# Tuning an antibody against a helix-hairpin-helix protein

The starting design was an antibody Fv that laid its third heavy-chain loop, CDR-H3, across a loop and the following helix of its target, a helix-hairpin-helix DNA-binding motif class 1 domain-containing protein from Rubritalea. All structures and binding effects here were computed, not measured.

Target: MALDSNKVITESISINTSSRDELMQLPGIGETTANAIIEGRPFKLVTDITKVRGIGPKTLEKLKPYITL

Starting design: VH: QVQLVQSGAEVKKPGASVKVSCKASGYIDDDQTTHWVRQAPGQGLEWIGEFIPSYGKLNYNEKFKSKATMTVDTSTNTAYMELSSLRSEDTAVYYCASRPFDEELVMEDYWGQGTLVTVSS VL: DIQMTQSPSSLSASVGDRVTITCSASSSVRRFYWYQQKPGKAPKLLIYDADTLQSGVPSRFSGSGSGTDYTFTISSLQPEDIATYYCQQDNEVPLTFGQGTKVEIK

Folding the sequences together gives this model.
């Protein structure tokens, strides 16, 4: 999916409810990381996604415009 | 340049405890995870656990959960691992290591020199 | 736990030979590393994320693979490459290493 300035909020992906395939549309999120996000559910805060292996503060910064609870 | 400097070799009797230190001699990025790994003589590498600074979280290999206790002193940039109720099979070289948790960071992989712990009667 | 199985457990080759080591994971992994360990020394990272060469590592080292099957190659074995090589996964706790492959010069 090509992301542009016009799609930020309307295409938000839920870290708690979106499917594996939807999660994989996030930048830098492959199948293994998407599965790890699913296994880490539920998240209480968007920032709690950093508990997933490989998702630290830098990756969170990259994902934040595209994700919601 | 970052170096991880570990405390010196220890000789202990069965039932004793030992505390191994691992001090960083330079700036370690906030997103560096500290790992502990052991290697018994002539054997492979075995992961003990990790400290993830972004959460302040400790994860242990279940095999070592009742054996090892990891702590961190951020004021001195020193990680510690205490091994309790030592047995002869705990004889090993114990390494600390540091590498990024976050996949977006440049890979900086540092290892301490290792600490030999010998447990003998 | 993800079990990592290396093959072979040891090998002997001549200087200049191509050396290949395989590592199989018991389930799919992505965060995958190759380490070199010389006697009396700490492990040294050679390759991270299966195929990315660490800074300062000679280009004769390479890695490939995905999912459960990974390969480490030394394109032209050098005397200083005598070591034990380990694969490691960082997909899930506990992190696990392969049993190691000892490489010797004959």
């Amino acid at each position: 999916m090509a992301l542009d300035s016009n799609k930020v909020i309307t295409e938000s992906i839920s870290i708690n409810t979106s499917s594996r395939d939807e999660l994989m549309q996030l930048p830098g999120i492959g199948e293994t990381t998407a599965n790890a996000i699913i296994e880490g559910r539920p998240f209480k805060l968007v920032t709690d996604i950093t508990k997933v292996r490989g998702i630290g503060p830098k990756t969170l910064e990259k994902l934040k415009p595209y994700i919601t609870l | 340049q970052v170096q991880l400097v570990q405390s010196g070799a220890e000789v202990k009797k069965p039932g004793a405890s030992v505390k191994v230190s691992c001090k960083a001699s330079g700036y370690i990025d906030d997103d560096q995870t500290t790992h502990w790994v052991r290697q018994a003589p002539g054997q492979g590498l075995e992961w003990i656990g990790e400290f993830i600074p972004s959460y302040g979280k400790l994860n242990y290999n279940e095999k070592f959960k009742s054996k090892a206790t990891m702590t961190v002193d951020t004021s001195t940039n020193t990680a510690y691992m205490e091994l309790s109720s030592l047995r002869s099979e705990d004889t090993a070289v114990y390494y600390c290591a540091s590498r990024p948790f976050d996949e977006e960071l440049v890979m900086e992989d540092y290892w301490g020199q290792g600490t030999l712990v010998t447990v003998s009667s | 736990d993800i079990q990592m199985t290396q093959s072979p457990s040891s090998l002997s080759a001549s200087v200049g030979d191509r050396v290949t080591i395989t590592c199989s994971a018991s389930s799919s992994v992505r965060r995958f590393y190759w380490y070199q360990q010389k006697p009396g020394k700490a492990p040294k990272l050679l390759i991270y994320d299966a195929d990315t060469l660490q800074s300062g590592v000679p280009s004769r080292f390479s890695g490939s693979g995905s999912g459960t099957d990974y390969t480490f190659t030394i394109s032209s074995l050098q005397p200083e490459d005598i070591a034990t090589y380990y694969c490691q996964q960082d997909n899930e706790v506990p992190l696990t290493f392969g049993q190691g492959t000892k490489v010797e010069i004959k």

Residues are numbered sequentially along each chain, not by an antibody scheme.

Heavy-chain F101 through L105 covered the target from R53 to K62, while heavy-chain Y55 hydrogen-bonded to the backbone of target T50, K51 and V52. Heavy-chain E50 and light-chain D90 both formed salt bridges with target R53. A script chose the substitutions, building each candidate on the running best.

## 1. Heavy-chain I52→L and S54→E, light-chain R31→Y

This candidate was less likely to bind than the start, by the model. Light-chain R31 had packed against target R53 and G54, heavy-chain S54 had rested on target P57, and heavy-chain I52 had grazed R53. Tyrosine removed a positive charge from beside R53, which might have seemed helpful, but no reliable pose emerged to explain the result.

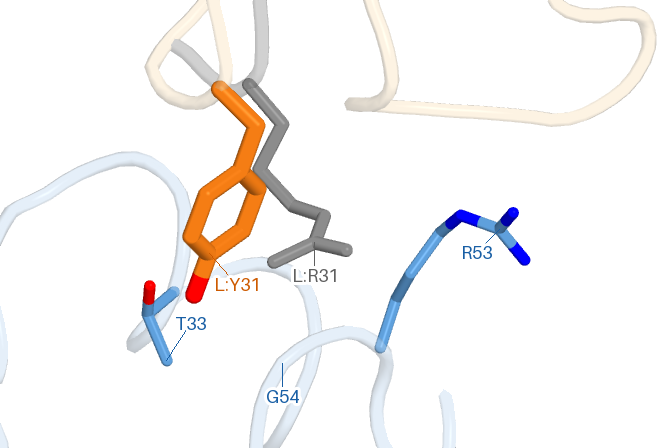
Light-chain R31→Y near target R53 and G54, with the old side chain gray, the new one orange and target residues blue. The close-ups each come from a single predicted structure, whose polar contacts are dashed; the text follows the consensus of the predictions, so the two can differ.

## 2. Heavy-chain D31→S, E104→T and M107→K

The predicted effect was negative. Heavy-chain E104 had formed a salt bridge with target K62, whereas D31 only brushed the target and M107 had no stable contact. Neutral threonine cannot keep that bridge, a plausible cause, though the new pose was uncertain.

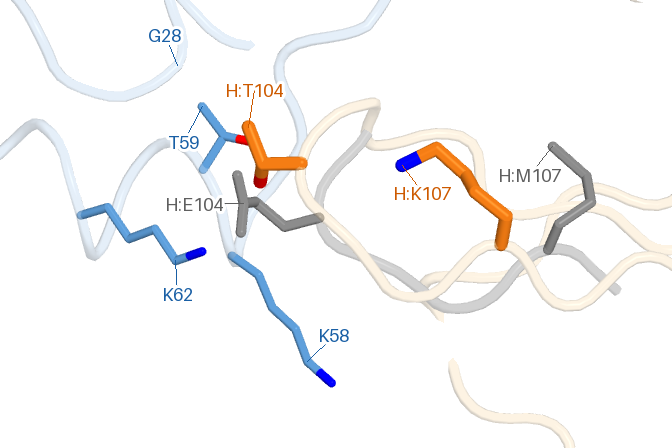
Heavy-chain E104→T and M107→K with target K58, T59 and K62.

## 3. Heavy-chain S54→V, Y55→N and E104→T

These substitutions gave a predicted loss. Heavy-chain E104 again gave up its charge, and the heavy-chain Y55 ring that had lain against target T50 and K51 disappeared. The model could not place the antibody confidently, and the separate effects remained unknown.

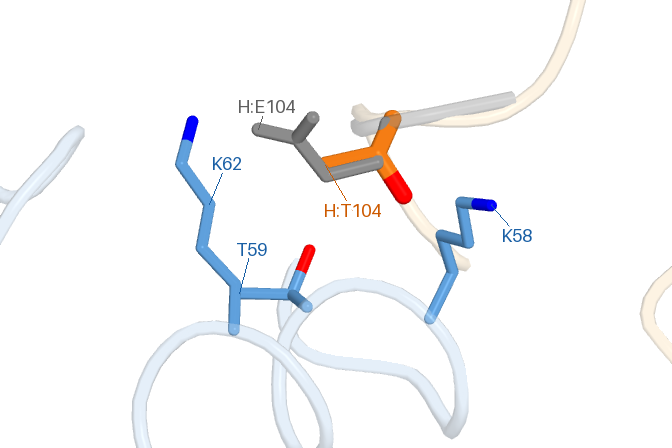
Heavy-chain E104→T, overlaid on the earlier pose, with target K58, T59 and K62.

## 4. Heavy-chain D102→P, light-chain V29→W

A large predicted loss followed. Heavy-chain D102 had hydrogen-bonded to the backbone of target K58 and T59, where a helix begins. Aspartate suits the exposed amide groups of a helix's first turn, and proline's side chain cannot bond to them. That probably mattered more than light-chain V29's glancing contact with target T32, although no dependable pose confirmed it.

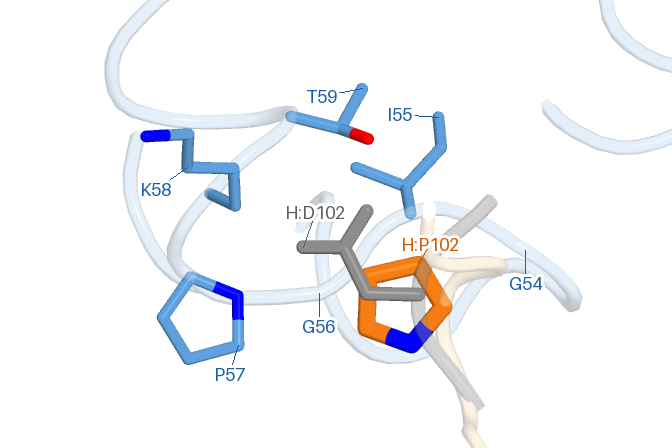
Heavy-chain D102→P, overlaid on the earlier pose, with target G54 through T59.

## 5. Heavy-chain F101→S and E104→Y, light-chain L95→W

By the model, binding became less likely. Heavy-chain F101 had spread its ring over target R53 through G56, a surface that serine is presumably too small to cover. The acidic partner of target K62 also went, and light-chain L95, at the fringe of target R53, grew bulkier. The new arrangement was unresolved.

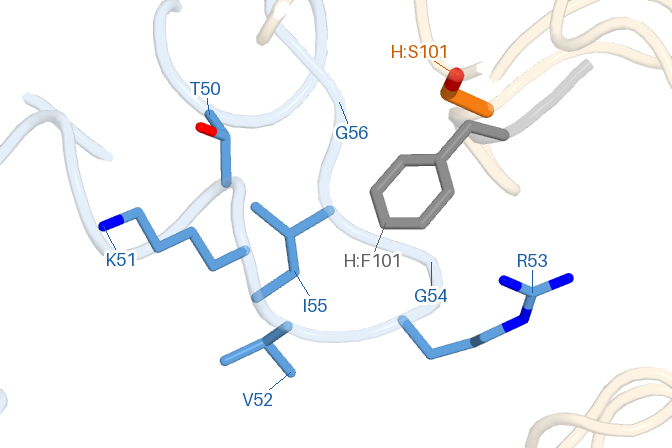
Heavy-chain F101→S beside target T50 through G56.

## 6. Heavy-chain Y55→A, D102→Y and E104→H, light-chain L95→G

This set had a negative predicted effect. The heavy-chain substitutions removed side chains that had bonded to the target around T50, T59 and K62, while light-chain L95 had offered little contact. With no trustworthy pose, no single substitution could be blamed.

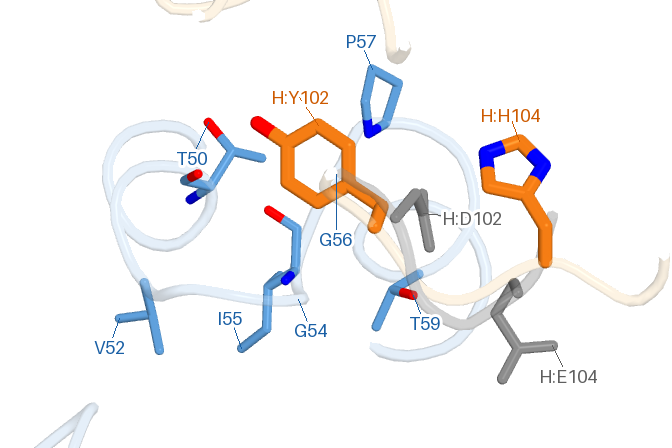
Heavy-chain D102→Y and E104→H, overlaid on the earlier pose, with target G56, P57 and T59.

## 7. Heavy-chain D31→T, S54→W and E103→Q, light-chain L95→Y

The model judged this candidate far less likely to bind. Heavy-chain S54 had sat against target P57, where tryptophan may have been too large. Heavy-chain E103 had bonded to target G54 through its backbone, which glutamine could also do, although without the charge. The other sites were peripheral, and the pose was too uncertain to say more.

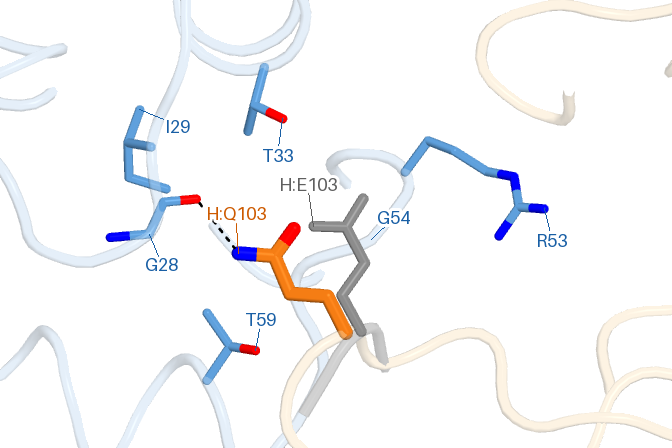
Heavy-chain E103→Q near target G28, R53, G54 and T59.

## 8. Heavy-chain E50→I and E104→S

The predicted effect was strongly negative, leaving the start as the running best. The two glutamates had paired with target R53 and K62, respectively. No convincing pose emerged, but stripping both acids from a binder facing such a basic surface was a likely cause.

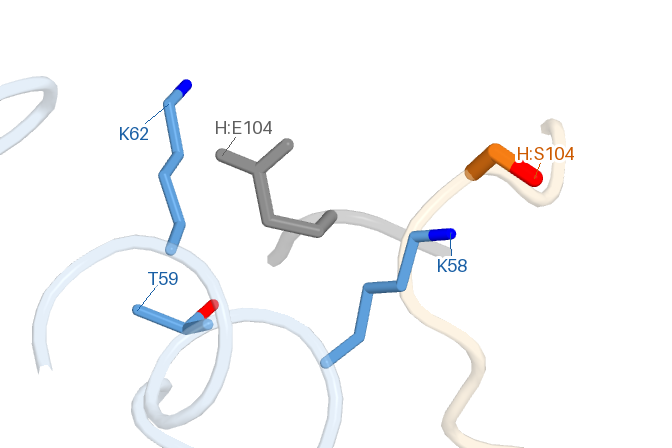
Heavy-chain E104→S, overlaid on the earlier pose, with target K58, T59 and K62.

## 9. Heavy-chain D31→S, K57→Q and F101→Y, light-chain E92→R

Together these gave a predicted gain, and all four entered the running best. Heavy-chain Y101 kept a ring against the target loop and added hydrogen bonds to the backbone of target T50 and V52, as its hydroxyl would allow. Light-chain E92 had only skimmed target R53, whereas R92 formed a salt bridge with target E39. Heavy-chain S31 and Q57 made no lasting contact, so the new polar interactions were the likeliest contributors.

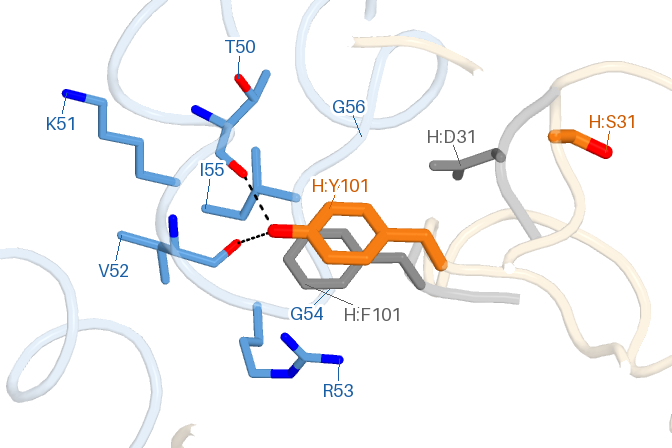
Heavy-chain F101→Y and D31→S with target T50 through G56.

## 10. Heavy-chain T33→S, Y55→N and E103→D

Binding became far more likely, by the model, and all three were carried forward. In the previous running best, heavy-chain Y55 had merely leaned on target T50, while N55 hydrogen-bonded to its backbone. Heavy-chain D103 kept the glutamate's contacts with target G54, and S33, like the threonine before it, stayed off the interface.

Elsewhere, heavy-chain Y101 gained a backbone bond to target G54 and heavy-chain Q57 met target K51. Packing lapsed between heavy-chain D102 and target T59, and between light-chain R31 and target R53. Smaller side chains may have let the loops settle, but these modest shifts did not fully explain so large a gain.

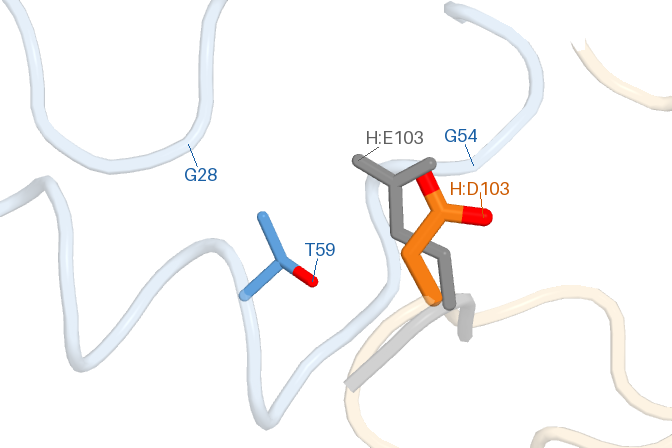
Heavy-chain E103→D near target G28, G54 and T59.

## 11. Heavy-chain S54→V and L105→V

The predicted effect was positive, and both valines joined the running best. Where serine had touched only target P57, heavy-chain V54 also reached T50 and G56. Heavy-chain V105 nestled against target K58, which leucine had hardly met. Heavy-chain S31 and D102 gained packing against target P57, while heavy-chain Q57 and light-chain R31 lost theirs against target K51 and G54, respectively. Compact nonpolar side chains seemed to fit the start of this helix.

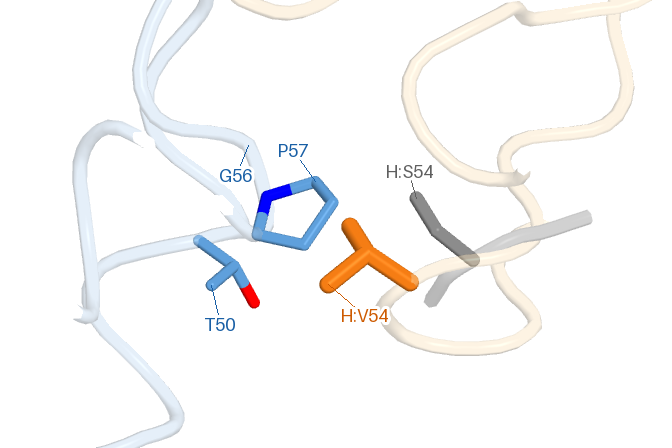
Heavy-chain S54→V with target T50, G56 and P57.

## 12. Heavy-chain N55→I, D102→A, D103→H and E104→I

The result was a large predicted loss. The original residues had bonded to target T50, G54 and the helix carrying K58 and K62. The complex could not be modelled reliably, but erasing three consecutive acids probably spoiled the charge match.

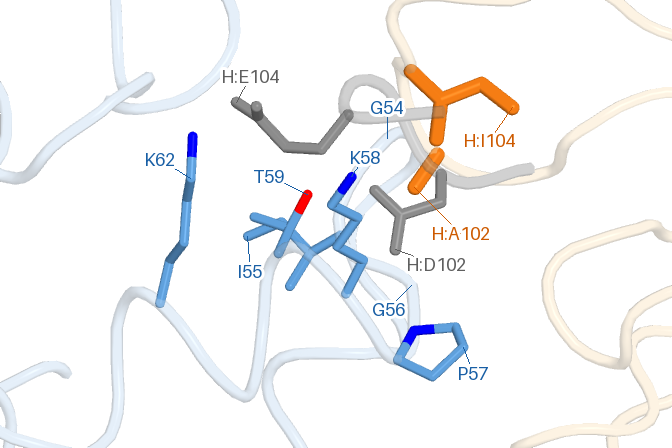
Heavy-chain D102→A and E104→I, overlaid on the earlier pose, with target G56, K58, T59 and K62.

## 13. Heavy-chain S31→T and D102→E

This pair left the antibody much less likely to bind, by the model. Heavy-chain T31 kept contact with target P57 and added K58. Heavy-chain E102 still bonded to target K58 and T59, but lost aspartate's hydrogen bond to G56 and its packing against P57. Heavy-chain V54 and Y101 also slipped off target G56, and heavy-chain E104 off T59, though heavy-chain Q57 regained target K51. Glutamate's extra carbon may have pushed a close fit apart despite conserving the charge.

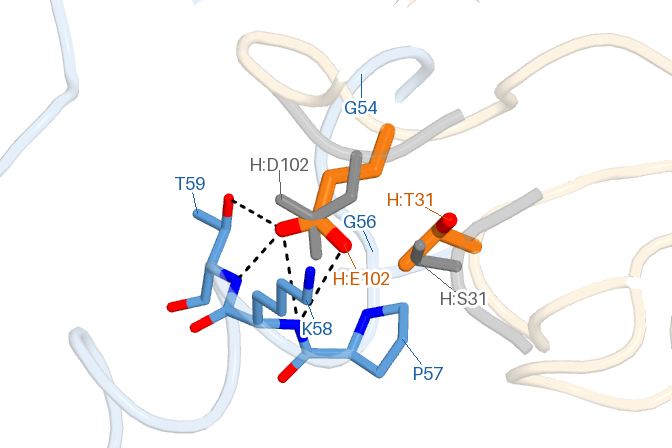
Heavy-chain D102→E and S31→T with target G56 through T59.

## 14. Heavy-chain D30→N, D102→E and D103→G

The model predicted a steep loss. Heavy-chain D30 had rested on target P57, D102 had capped the adjoining helix, and D103 had held target G54. The longer acid was again a suspect, and glycine may have loosened CDR-H3, but there was no firm pose to inspect.

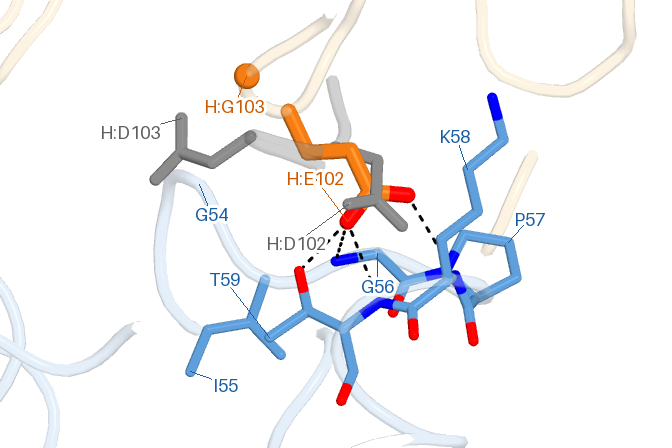
Heavy-chain D102→E and D103→G beside target G54 through T59.

## 15. Heavy-chain I52→L, V54→P, Y101→F and D103→S

Here the predicted effect was sharply negative. Heavy-chain F101 preserved the ring's packing but lost all of tyrosine's hydrogen bonds to the target backbone. Heavy-chain P54 retained only target P57, L52 lacked stable contact, and heavy-chain N55 lost its bond to target T50. Heavy-chain S103 actually added a bond to target G54. The pattern suggested a role for the tyrosine hydroxyl without isolating it.

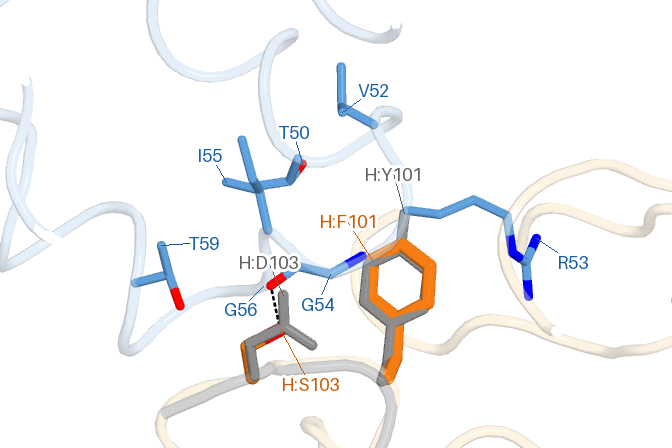
Heavy-chain Y101→F and D103→S with target T50, V52, R53 and G54.

## 16. Heavy-chain I52→W, Y101→L and D102→N, light-chain R92→E

By the model, this candidate was far less likely to bind. The heavy chain lost its ring on the target loop and its charge at the helix tip, and gained bulk near target R53. The light-chain reversal replaced target E39's salt-bridge partner with a like charge. Any of these could have contributed, and the pose remained undetermined.

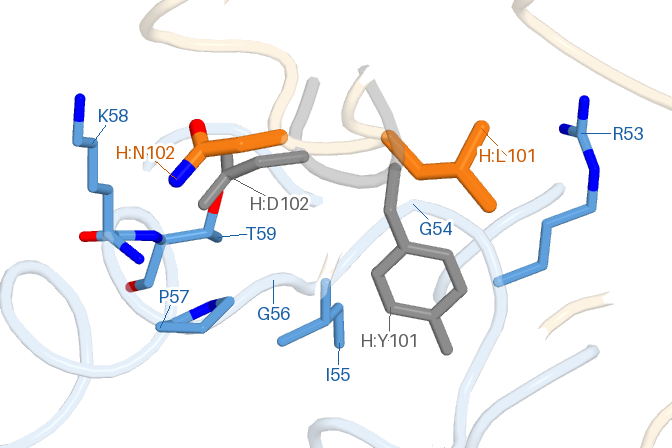
Heavy-chain D102→N and Y101→L beside target R53 through T59.

## 17. Heavy-chain D102→P and V105→A, light-chain R31→Q and D90→S

These produced a large predicted loss. Heavy-chain D102 and V105 had both engaged target K58, and light-chain D90 had paired with target R53. Removing light-chain R31's positive charge from beside R53 apparently could not compensate. The new contacts could not be assigned with confidence.

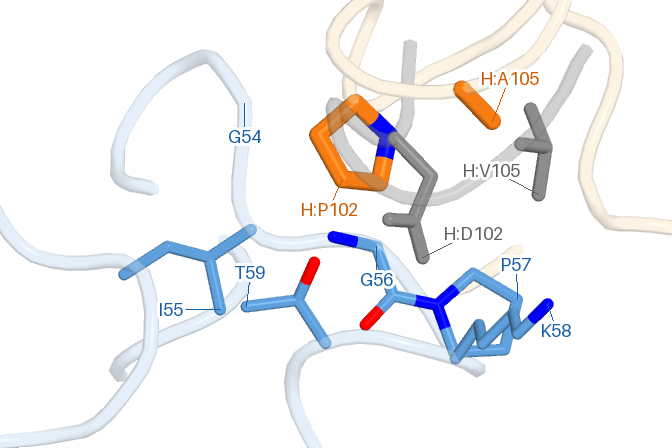
Heavy-chain D102→P and V105→A, overlaid on the earlier pose, with target G54 through T59.

## 18. Heavy-chain Y101→L and D103→Q

The pair had a strongly negative predicted effect. Heavy-chain L101 only grazed target G54 through P57, with none of tyrosine's hydrogen bonds, while heavy-chain Q103 kept its contacts with target G54. Heavy-chain V54, D102 and E104 each lost some packing, although light-chain R31 regained target G54. The contacts pointed mainly to the missing tyrosine, but the lost charge may also have counted.

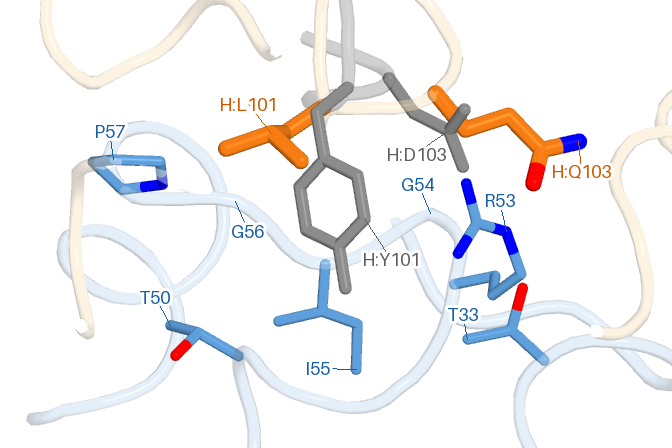
Heavy-chain Y101→L and D103→Q with target T50 and R53 through P57.

## The overall best and what this target wants

Candidate 11 was the overall best, with a confidently modelled interface and a large predicted gain over the start. It carried heavy-chain D31→S, T33→S, S54→V, Y55→N, K57→Q, F101→Y, E103→D and L105→V, plus light-chain E92→R.

Final design: VH: QVQLVQSGAEVKKPGASVKVSCKASGYIDDSQSTHWVRQAPGQGLEWIGEFIPVNGQLNYNEKFKSKATMTVDTSTNTAYMELSSLRSEDTAVYYCASRPYDDEVVMEDYWGQGTLVTVSS VL: DIQMTQSPSSLSASVGDRVTITCSASSSVRRFYWYQQKPGKAPKLLIYDADTLQSGVPSRFSGSGSGTDYTFTISSLQPEDIATYYCQQDNRVPLTFGQGTKVEIK

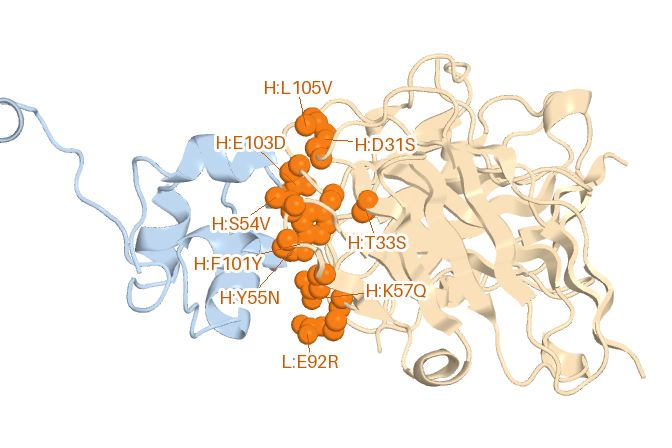
The final complex, with the target pale blue, the binder pale orange and side chains that differ from the start as orange spheres.

Because substitutions always came in groups, preferences at single positions are inferences. At the center, the predictions favored side chains that bond to the target's exposed backbone: tyrosine at heavy-chain 101, covering the target loop and reaching T50 through V52, and aspartate at heavy-chain 102, meeting target G56, K58 and T59. Around them they favored compact heavy-chain residues, with valine at 54 and 105, asparagine at 55 and aspartate at 103.

They also favored matched charges: heavy-chain E50 and light-chain D90 for target R53, heavy-chain E104 for target K62, and light-chain R92 for target E39. The changes to avoid were removing those salt bridges, dropping the ring or hydroxyl at heavy-chain 101, and replacing heavy-chain D102, even with glutamate. Every candidate that did any of these was a predicted loss.